# Substitutions in a nanobody against an Asp23/Gls24 family protein

The target is an Asp23/Gls24 family envelope stress response protein from a Dermatophilaceae bacterium.

Target sequence: MTRELPSAETVDVIRAAVLGVPGVAGLHAGAYGEAATHFPGRSVPGVQVRPEGASVHLVLAWGAPAEATASEVRAVVSRITDRPVDVVIEDVAGPAGPMMGEDSGP

Starting nanobody, numbered sequentially along the chain: QVQLQESGGGLVQPGGSLRLSCAASGSTFPIYIMGWYRQVPGKERELVATINIYGIKNFADSARGRFTISRGNAKNTVYLQMNNLKPEDTAVYYCWSLPNSPTGRLTWGQGTQVTVSS

Modelled complex:
């Protein structure tokens, strides 16, 4: 049985879905960059999809409830992939939060 | 269960604008997140833009500053406004969605062609 590699579509959708969960301030590649998916010319920090499971490593927003946030992330990702999902909170953002928001819309 | 209907593609000259629409039907739940992927000939597929139920948006670097994304009042329709189009934006654009429900699954539309040339 040939092992299936994660598609860029799956990893990118997981990233977008996770970043939209209230309480998530960002994704985190781990202390040494070990928790990322690498594609030609780019990487997606904090998302890994393997045959045995998917993992999400996140930065928690200041004051957000850790377990409730991780539970929601797990639930969202479980609707995107059939693999078991692991969620790791790597860090907590400061009170002002990350300045690298994704919002540029109207 | 969820069905996606894209529209708005077509031929446009460089520097022009197009507005893509994607309507989701067949869901009794609000859509959690909707967005656009594109397949540029000869390149890997690229997530272009997303918007979730809370209004949080995400853009690919190639789209940032030129494209905007919004949801309709019912939140089951998404619009991608593409400005200052370039030949490298030529691609098939696919809508996708994830319902806000425990049993909802990721779905993709059939795609709409955008061609930027004279």
């Amino acid at each position: 049985m040939t092992r299936e590699l994660p598609s860029a579509e799956t990893v990118d959708v997981i990233r977008a879905a996770v970043l939209g969960v209230p309480g998530v301030a960002g994704l985190h590649a781990g202390a040494y960059g070990e928790a990322a998916t690498h594609f030609p010319g780019r990487s997606v920090p904090g998302v890994q999809v393997r045959p045995e499971g998917a993992s999400v490593h996140l930065v928690l927003a200041w004051g957000a409830p850790a377990e409730a946030t991780a539970s929601e992330v797990r639930a969202v990702v479980s609707r995107i992939t059939d693999r078991p999902v692991d969620v790791v909170i790597e860090d907590v953002a400061g009170p002002a939060g990350p300045m690298m928001g994704e919002d540029s819309g109207p | 269960q969820v069905q996606l209907q894209e529209s708005g593609g077509g031929l446009v000259q460089p520097g022009g604008s197009l507005r893509l629409s994607c309507a989701a039907s067949g869901s009794t739940f609000p859509i959690y997140i909707m967005g656009w992927y594109r397949q540029v000939p000869g390149k890997e597929r690229e997530l272009v833009a997303t918007i979730n139920i809370y209004g949080i948006k995400n853009f690919a670097d190639s789209a940032r500053g030129r494209f905007t994304i919004s949801r309709g009042n019912a939140k089951n329709t998404v619009y991608l406004q593409m400005n200052n189009l370039k030949p490298e934006d030529t691609a098939v654009y696919y809508c996708w969605s994830l319902p806000n429900s425990p049993t909802g699954r990721l779905t993709w539309g059939q795609g709409t062609q955008v061609t930027v040339s004279s």

All structures and binding effects here are computed from modelled interfaces, not measured.

## 1. Y32->T, N58->E, R105->Y

In the starting binder, our first working design, Y32 in CDR1 hydrogen-bonds to the backbone of target A17 and V21 and rests against A17 and V76. N58 in CDR2 grazes target A16 and L19, and R105 in CDR3 forms a salt bridge with target D82.

Engineered into the working design, these substitutions loosen predicted binding and are dropped. No reliable pose emerges; losing the ring or the charge pair could be responsible.

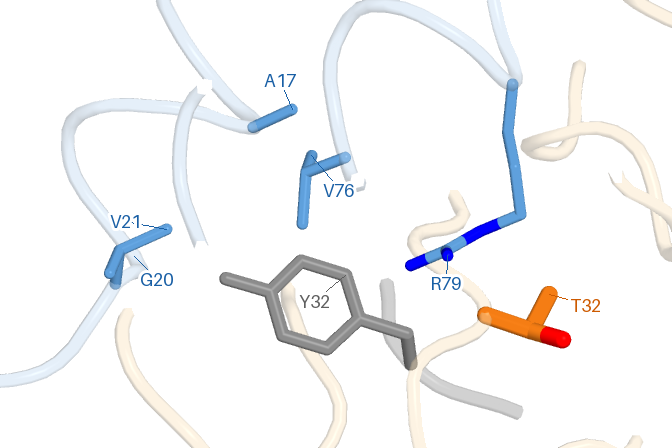
Y32->T near target A17, V21 and V76, with the old side chain gray, the new one orange and target residues blue. Each close-up shows one of several predicted models, with close polar atoms joined by dashes; some don't hold up in repeat predictions, and the text doesn't count them.

## 2. Y32->F, I56->G, R105->I

Binder Y32 and R105 start with the same contacts, while I56 in CDR2 lies against target G20.

Upon these substitutions, the complex is predicted to form less readily, so the working design stands. The model finds no dependable arrangement. Phenylalanine keeps the ring, but glycine removes a hydrophobic side chain and isoleucine cannot form a salt bridge.

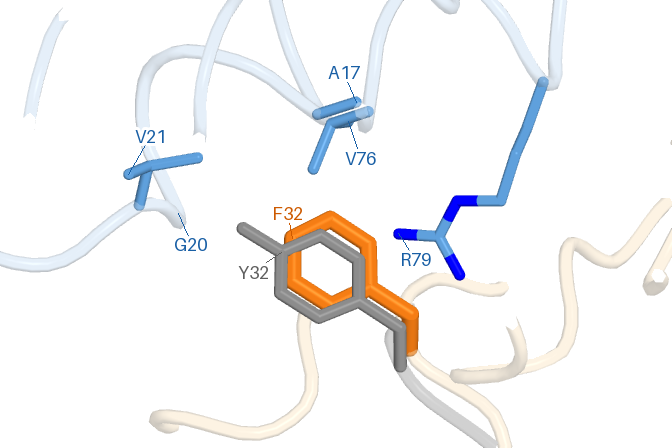
Y32->F near target A17, V21 and V76.

## 3. Y54->N, L106->F

Binder Y54 in CDR2 leans on target P22, and L106 in CDR3 meets target V13.

Against the working design, the variant is at a large predicted disadvantage and is dropped. Its placement is uncertain. Asparagine may cover the proline poorly, or phenylalanine may crowd the valine.

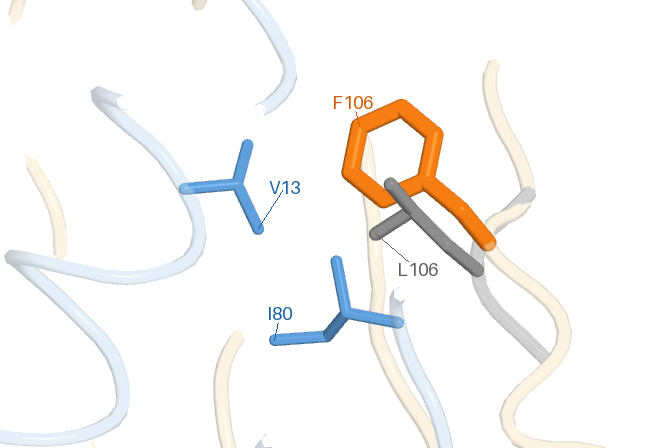
L106->F near target V13 and I80, with the variant laid onto the earlier design's pose.

## 4. N52->S, N58->Q

In CDR2, binder N52 hydrogen-bonds to the backbone of target G20, and N58 only brushes target A16 and L19.

With these substitutions, the variant is predicted to be a better binder and becomes the working design. S52 keeps the hydrogen bond and nestles against G20, while the longer Q58 reaches L19. Binder Y54 gains packing and a hydrogen bond with target E72, and I56 gains target P22. The smaller serine may let the whole loop sit closer, though either substitution could contribute.

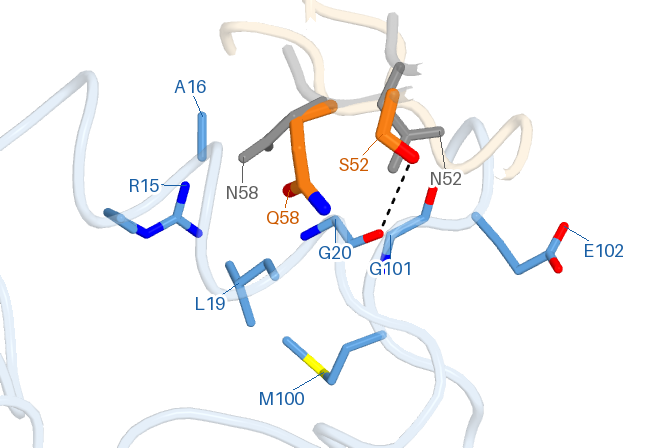
N58->Q and N52->S near target R15, A16, L19 and G20.

## 5. T28->S, N100->D

Binder T28 in CDR1 has no lasting target contact, and N100 in CDR3 hydrogen-bonds to target R79.

Predicted binding after these substitutions is stronger, and both join the working design. D100 forms a salt bridge with R79, while S28 stays out of contact. Adding negative charge beside the arginine is the likelier explanation, although it is not tested alone.

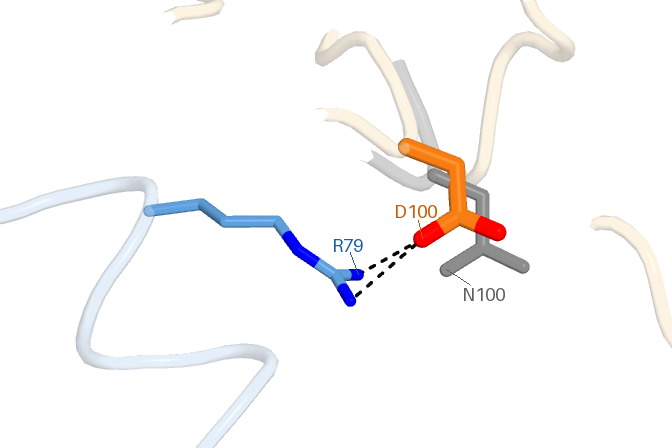
N100->D near target R79.

## 6. Y54->R, S101->G

Binder Y54 contacts target P22 and E72, hydrogen-bonding to the latter. S101 in CDR3 skims target R79.

The change hurts predicted binding badly and is dropped. R54 keeps P22 but forms no salt bridge with E72. Binder S52 loses target G20, and I56 loses P22. New hydrogen bonds, from the backbones of binder G101 and P99 to R79 and from Q58 to target R15, apparently cannot offset a loosened CDR2.

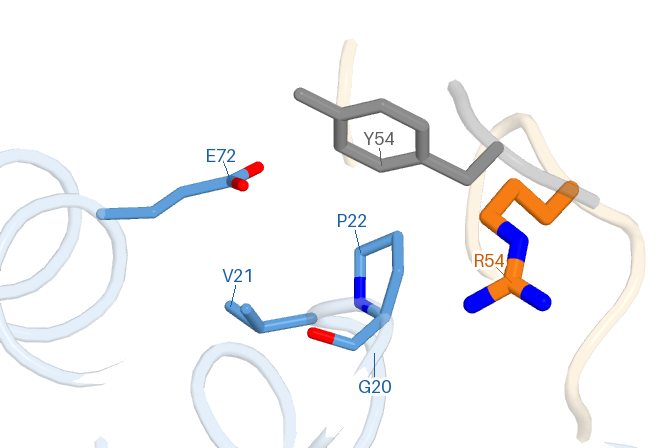
Y54->R near target P22 and E72.

## 7. S52->N, Q58->N, D100->N

These substitutions restore starting residues. Binder S52 holds target G20, Q58 lies against target L19, and D100 pairs with target R79.

Engineered into the working design, they greatly loosen predicted binding and are dropped. The pose shifts: N52 keeps only its hydrogen bond, N58 and N100 make glancing contacts, and binder I56 loses target P22. This supports the combined value of S52, Q58 and D100 without ranking them.

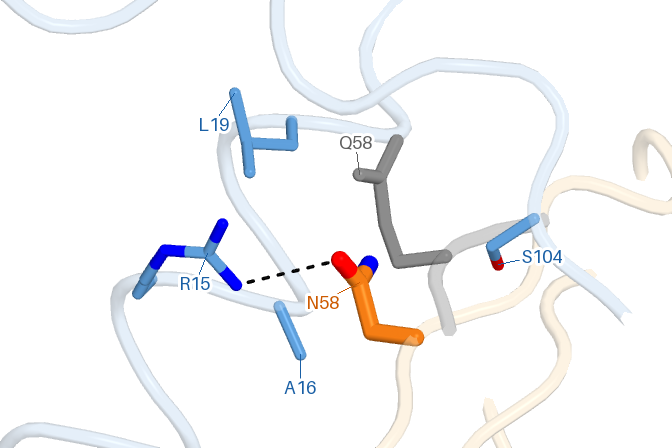
Q58->N near target R15, A16 and L19.

## 8. P30->S, Y32->F, T50->A

Binder P30 in CDR1 has no persistent target contact. Y32 hydrogen-bonds to the backbone of target A17, G20 and V21 and rests on A17 and V76. T50 in CDR2 meets target A16.

Upon these substitutions, the complex is predicted to form more readily, and all three enter the working design. F32 gives up the hydrogen bonds but fits against A17, V21 and V76, a nonpolar patch that plausibly suits it. S30 makes no steady contact. A50 only grazes A16, which binder Q58 now leans on, while binder L98 loses target R79.

Y32->F also appears in variant 2, so that setback may reflect its companions or the earlier background. Neither variant isolates it.

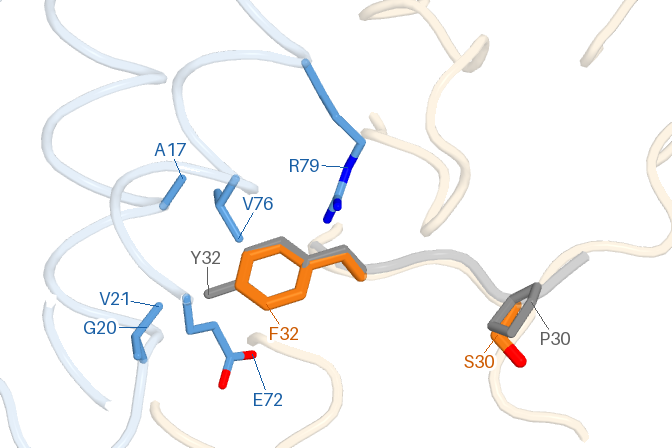
Y32->F and P30->S near target A17, V21 and V76.

## 9. I56->T, D100->N, T103->S

Binder I56 covers target G20 and P22, D100 pairs with target R79, and T103 in CDR3 has no regular contact.

In the predicted comparison, the working design keeps a large advantage and stays. The variant has no trustworthy pose, perhaps because it gives up hydrophobic surface and a charge pair together.

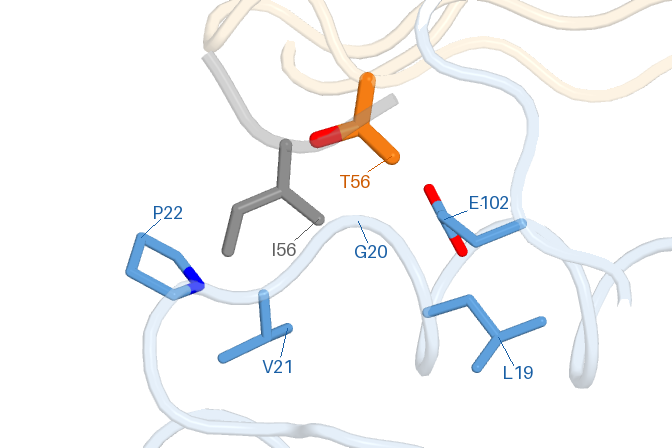
I56->T near target G20 and P22.

## 10. Y54->G, D100->N

Binder Y54 spans target P22 and E72, and D100 forms the salt bridge with target R79.

This variant is predicted to be a far poorer binder and is dropped. G54 makes no steady contact, N100 only skims R79, and the pose shifts. Binder Y37, in the framework, loses target D12, and S52 loses its hydrogen bond to target G20. Removing anchors in two loops probably unsettles the wider interface.

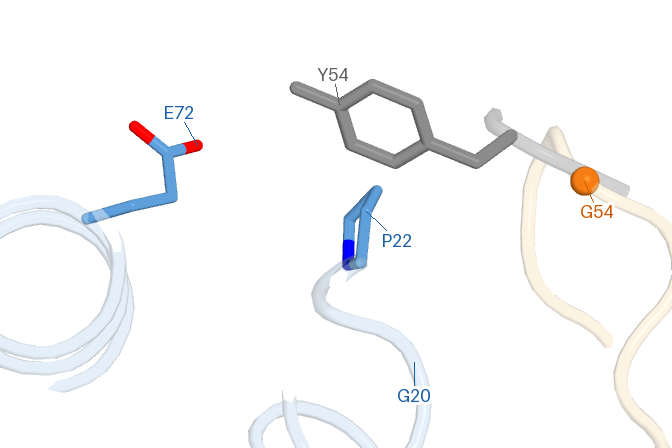
Y54->G near target G20, P22 and E72.

## 11. Y54->M, I56->T, W96->D

Binder Y54 and I56 flank target P22, also touching target E72 and G20 respectively. W96 in CDR3 rests on target V13.

Predicted binding after these substitutions is much weaker, and none is kept. No convincing pose emerges. Methionine lacks tyrosine's hydroxyl, threonine is small, and aspartate would put charge against a hydrophobic residue; any could matter.

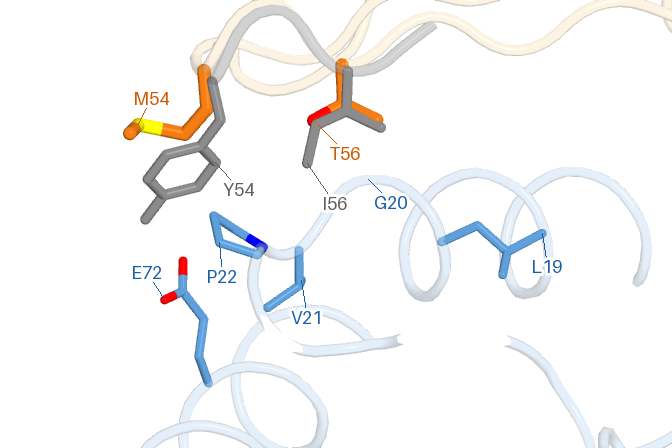
Y54->M and I56->T near target G20, P22 and E72, with the variant laid onto the earlier design's pose.

## 12. I56->N, W96->V

Binder I56 lies over target G20 and P22, and W96 over target V13.

The change sharply hurts predicted binding and is dropped. The model cannot place the variant reliably. Asparagine is polar and valine much smaller than tryptophan, so both nonpolar contacts may suffer.

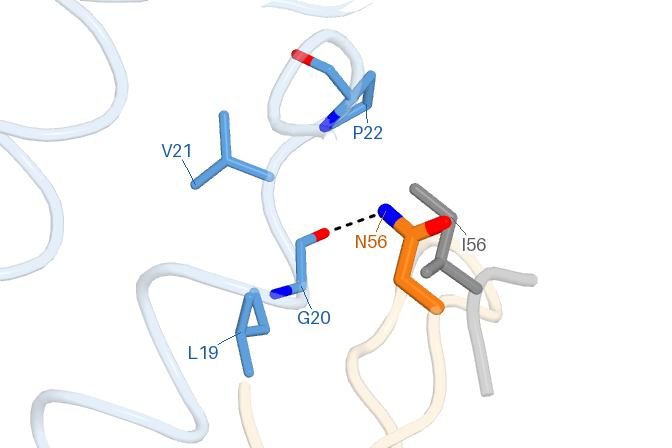
I56->N near target G20 and P22.

## 13. I56->Y, P99->W

Binder I56 contacts target G20 and P22, while P99 in CDR3 brushes target R79.

Engineered into the working design, these substitutions greatly loosen predicted binding and are dropped. The pose is unresolved. The larger rings may not fit, or removing proline may change the shape of CDR3.

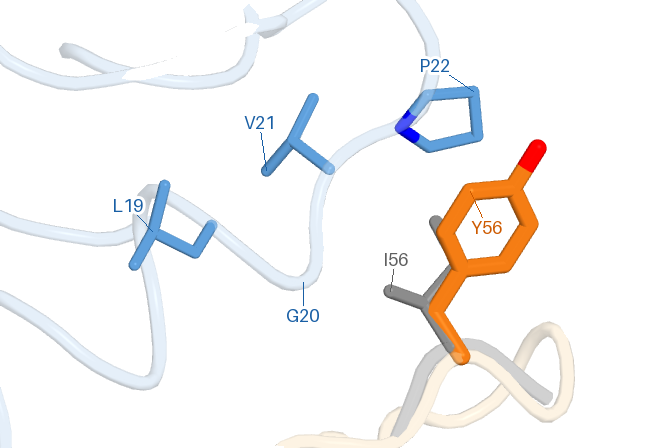
I56->Y near target G20 and P22, with the variant laid onto the earlier design's pose.

## 14. Y54->G, I56->T

Binder Y54 and I56 together cover target G20, P22 and E72.

Upon these substitutions, the complex is predicted to form far less readily, so the working design stands. The pose shifts, G54 has no lasting contact, and T56 only grazes target L19. Binder S52 lets go of G20, and Y37 loses its hydrogen bond to target D12. Even with D100 retained, trimming CDR2 appears to unseat the binder.

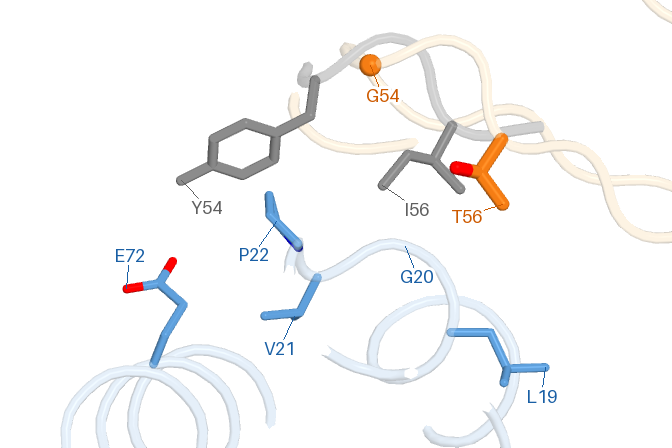
I56->T and Y54->G near target L19, G20, P22 and E72.

## 15. Y54->W, I56->V

Binder Y54 touches target P22 and hydrogen-bonds to target E72; I56 touches target G20 and P22.

The predicted advantage goes to the working design by a wide margin, and it stays. W54 spreads over target G20, V21, P22 and E72 but lacks the hydrogen bond. V56 keeps only G20, and binder R105 loses its salt bridge with target D82. Even conservative substitutions seem to disturb the fit, and broader contact does not compensate.

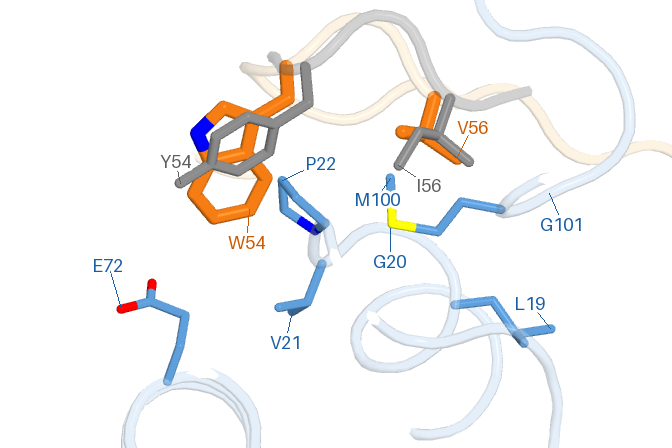
Y54->W and I56->V near target G20, V21, P22 and E72.

## 16. F32->L, W96->Y

Binder F32 sits against target A17, V21 and V76, and W96 against target V13.

This variant is predicted to be a much poorer binder and is dropped. No dependable pose is found. Both replacements are smaller and may leave these nonpolar surfaces incompletely covered.

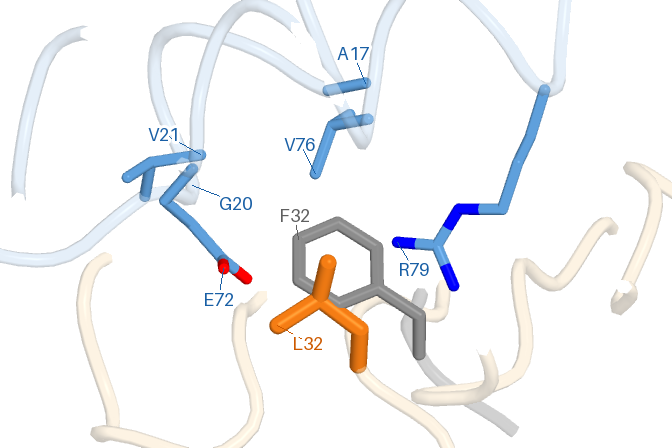
F32->L near target A17, V21 and V76.

## 17. I56->Q, G104->D

Binder I56 meets target G20 and P22, and G104 in CDR3 skims target R79.

Predicted binding after these substitutions is far weaker, and neither is kept. Q56 retains only G20, and D104 forms no salt bridge with R79. Binder D100 now lies near target E72, where like charges probably repel. Binder Y37 and S52 also lose their hydrogen bonds to target D12 and G20.

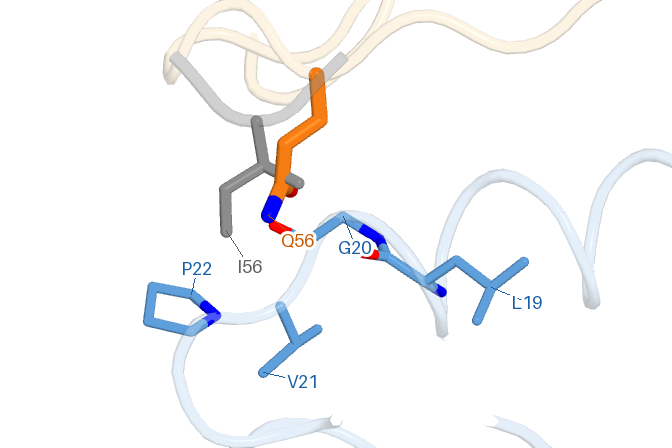
I56->Q near target G20 and P22.

## 18. S52->H, I56->M

Binder S52 hydrogen-bonds to and rests against target G20, and I56 covers target G20 and P22.

The change hurts predicted binding and is dropped. H52 hydrogen-bonds to the backbone of target A16 and touches A17 and G20, while M56 moves to target L19 and G101. Binder L106 gains contacts with target R79 and I80, but Y54 loses its hydrogen bond to target E72 and Q58 loses L19. The new contacts may only partly repay the disturbance to CDR2.

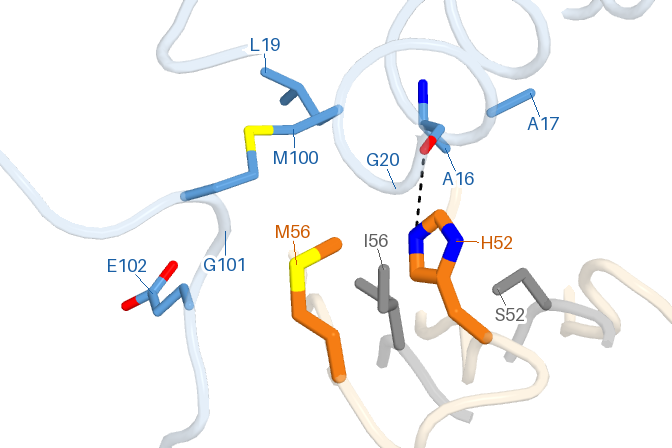
I56->M and S52->H near target A16, A17, L19, G20 and G101.

## 19. Y54->P, P99->V

Binder Y54 engages target P22 and E72, and P99 lightly touches target R79.

Engineered into the working design, these substitutions greatly loosen predicted binding and are dropped. P54 keeps P22 but not E72, and V99 has no steady contact. Losing E72 may matter, and adding or removing proline could reshape either loop.

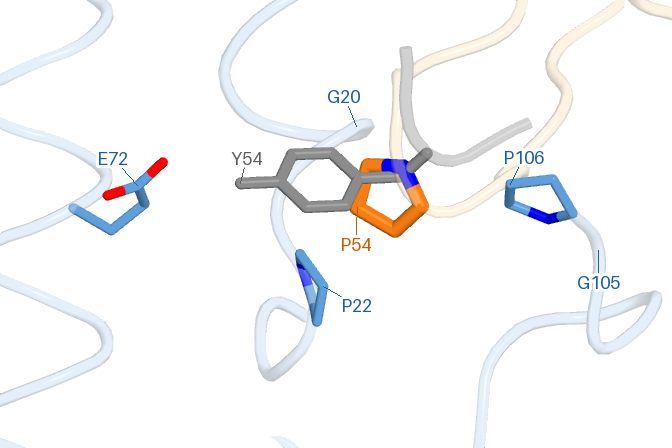
Y54->P near target P22 and E72.

## The final design

The best design is variant 8, carrying T28->S, P30->S, Y32->F, T50->A, N52->S, N58->Q and N100->D. It is predicted to bind far better than the starting nanobody, with moderate confidence in the modelled interface.

Final sequence: QVQLQESGGGLVQPGGSLRLSCAASGSSFSIFIMGWYRQVPGKERELVAAISIYGIKQFADSARGRFTISRGNAKNTVYLQMNNLKPEDTAVYYCWSLPDSPTGRLTWGQGTQVTVSS

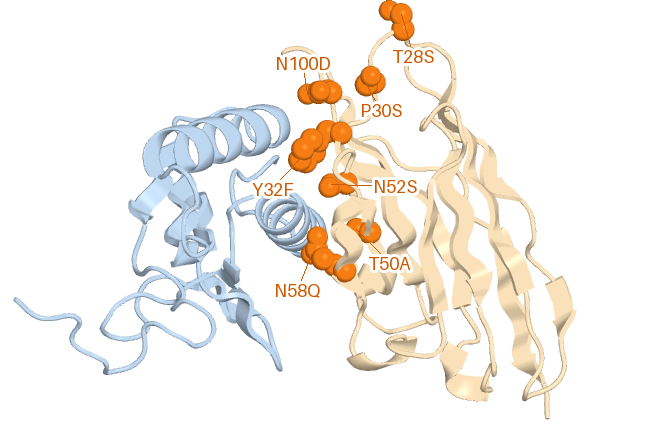
The whole final complex, with the target pale blue, the binder pale orange and side chains that differ from the start as orange spheres.

## What this target wants from a binder

The predictions favor a close fit of CDR2 around target L19, G20 and P22. In the binder, that means a small hydrogen-bonding serine at 52, tyrosine at 54 to span P22 and E72, isoleucine at 56 over G20 and P22, and glutamine at 58 to reach A16 and L19.

They also favor nonpolar cover for the target's helices: an aromatic residue at binder position 32 against A17, V21 and V76, with W96 and L106 on V13. Binder I33 on target A16 and L98 on target I80 add to this cover but are untested.

Charges should be complementary, with binder D100 facing target R79 and binder R105 facing target D82. Framework Y37, R45 and W108, also untested, meet target E9, and Y37 hydrogen-bonds to target D12.

The predictions argue against replacing binder Y54, I56 or W96, shrinking the ring at 32, or giving up either salt bridge. Every variant changes several residues, so these preferences are inferences from combinations rather than effects established one position at a time.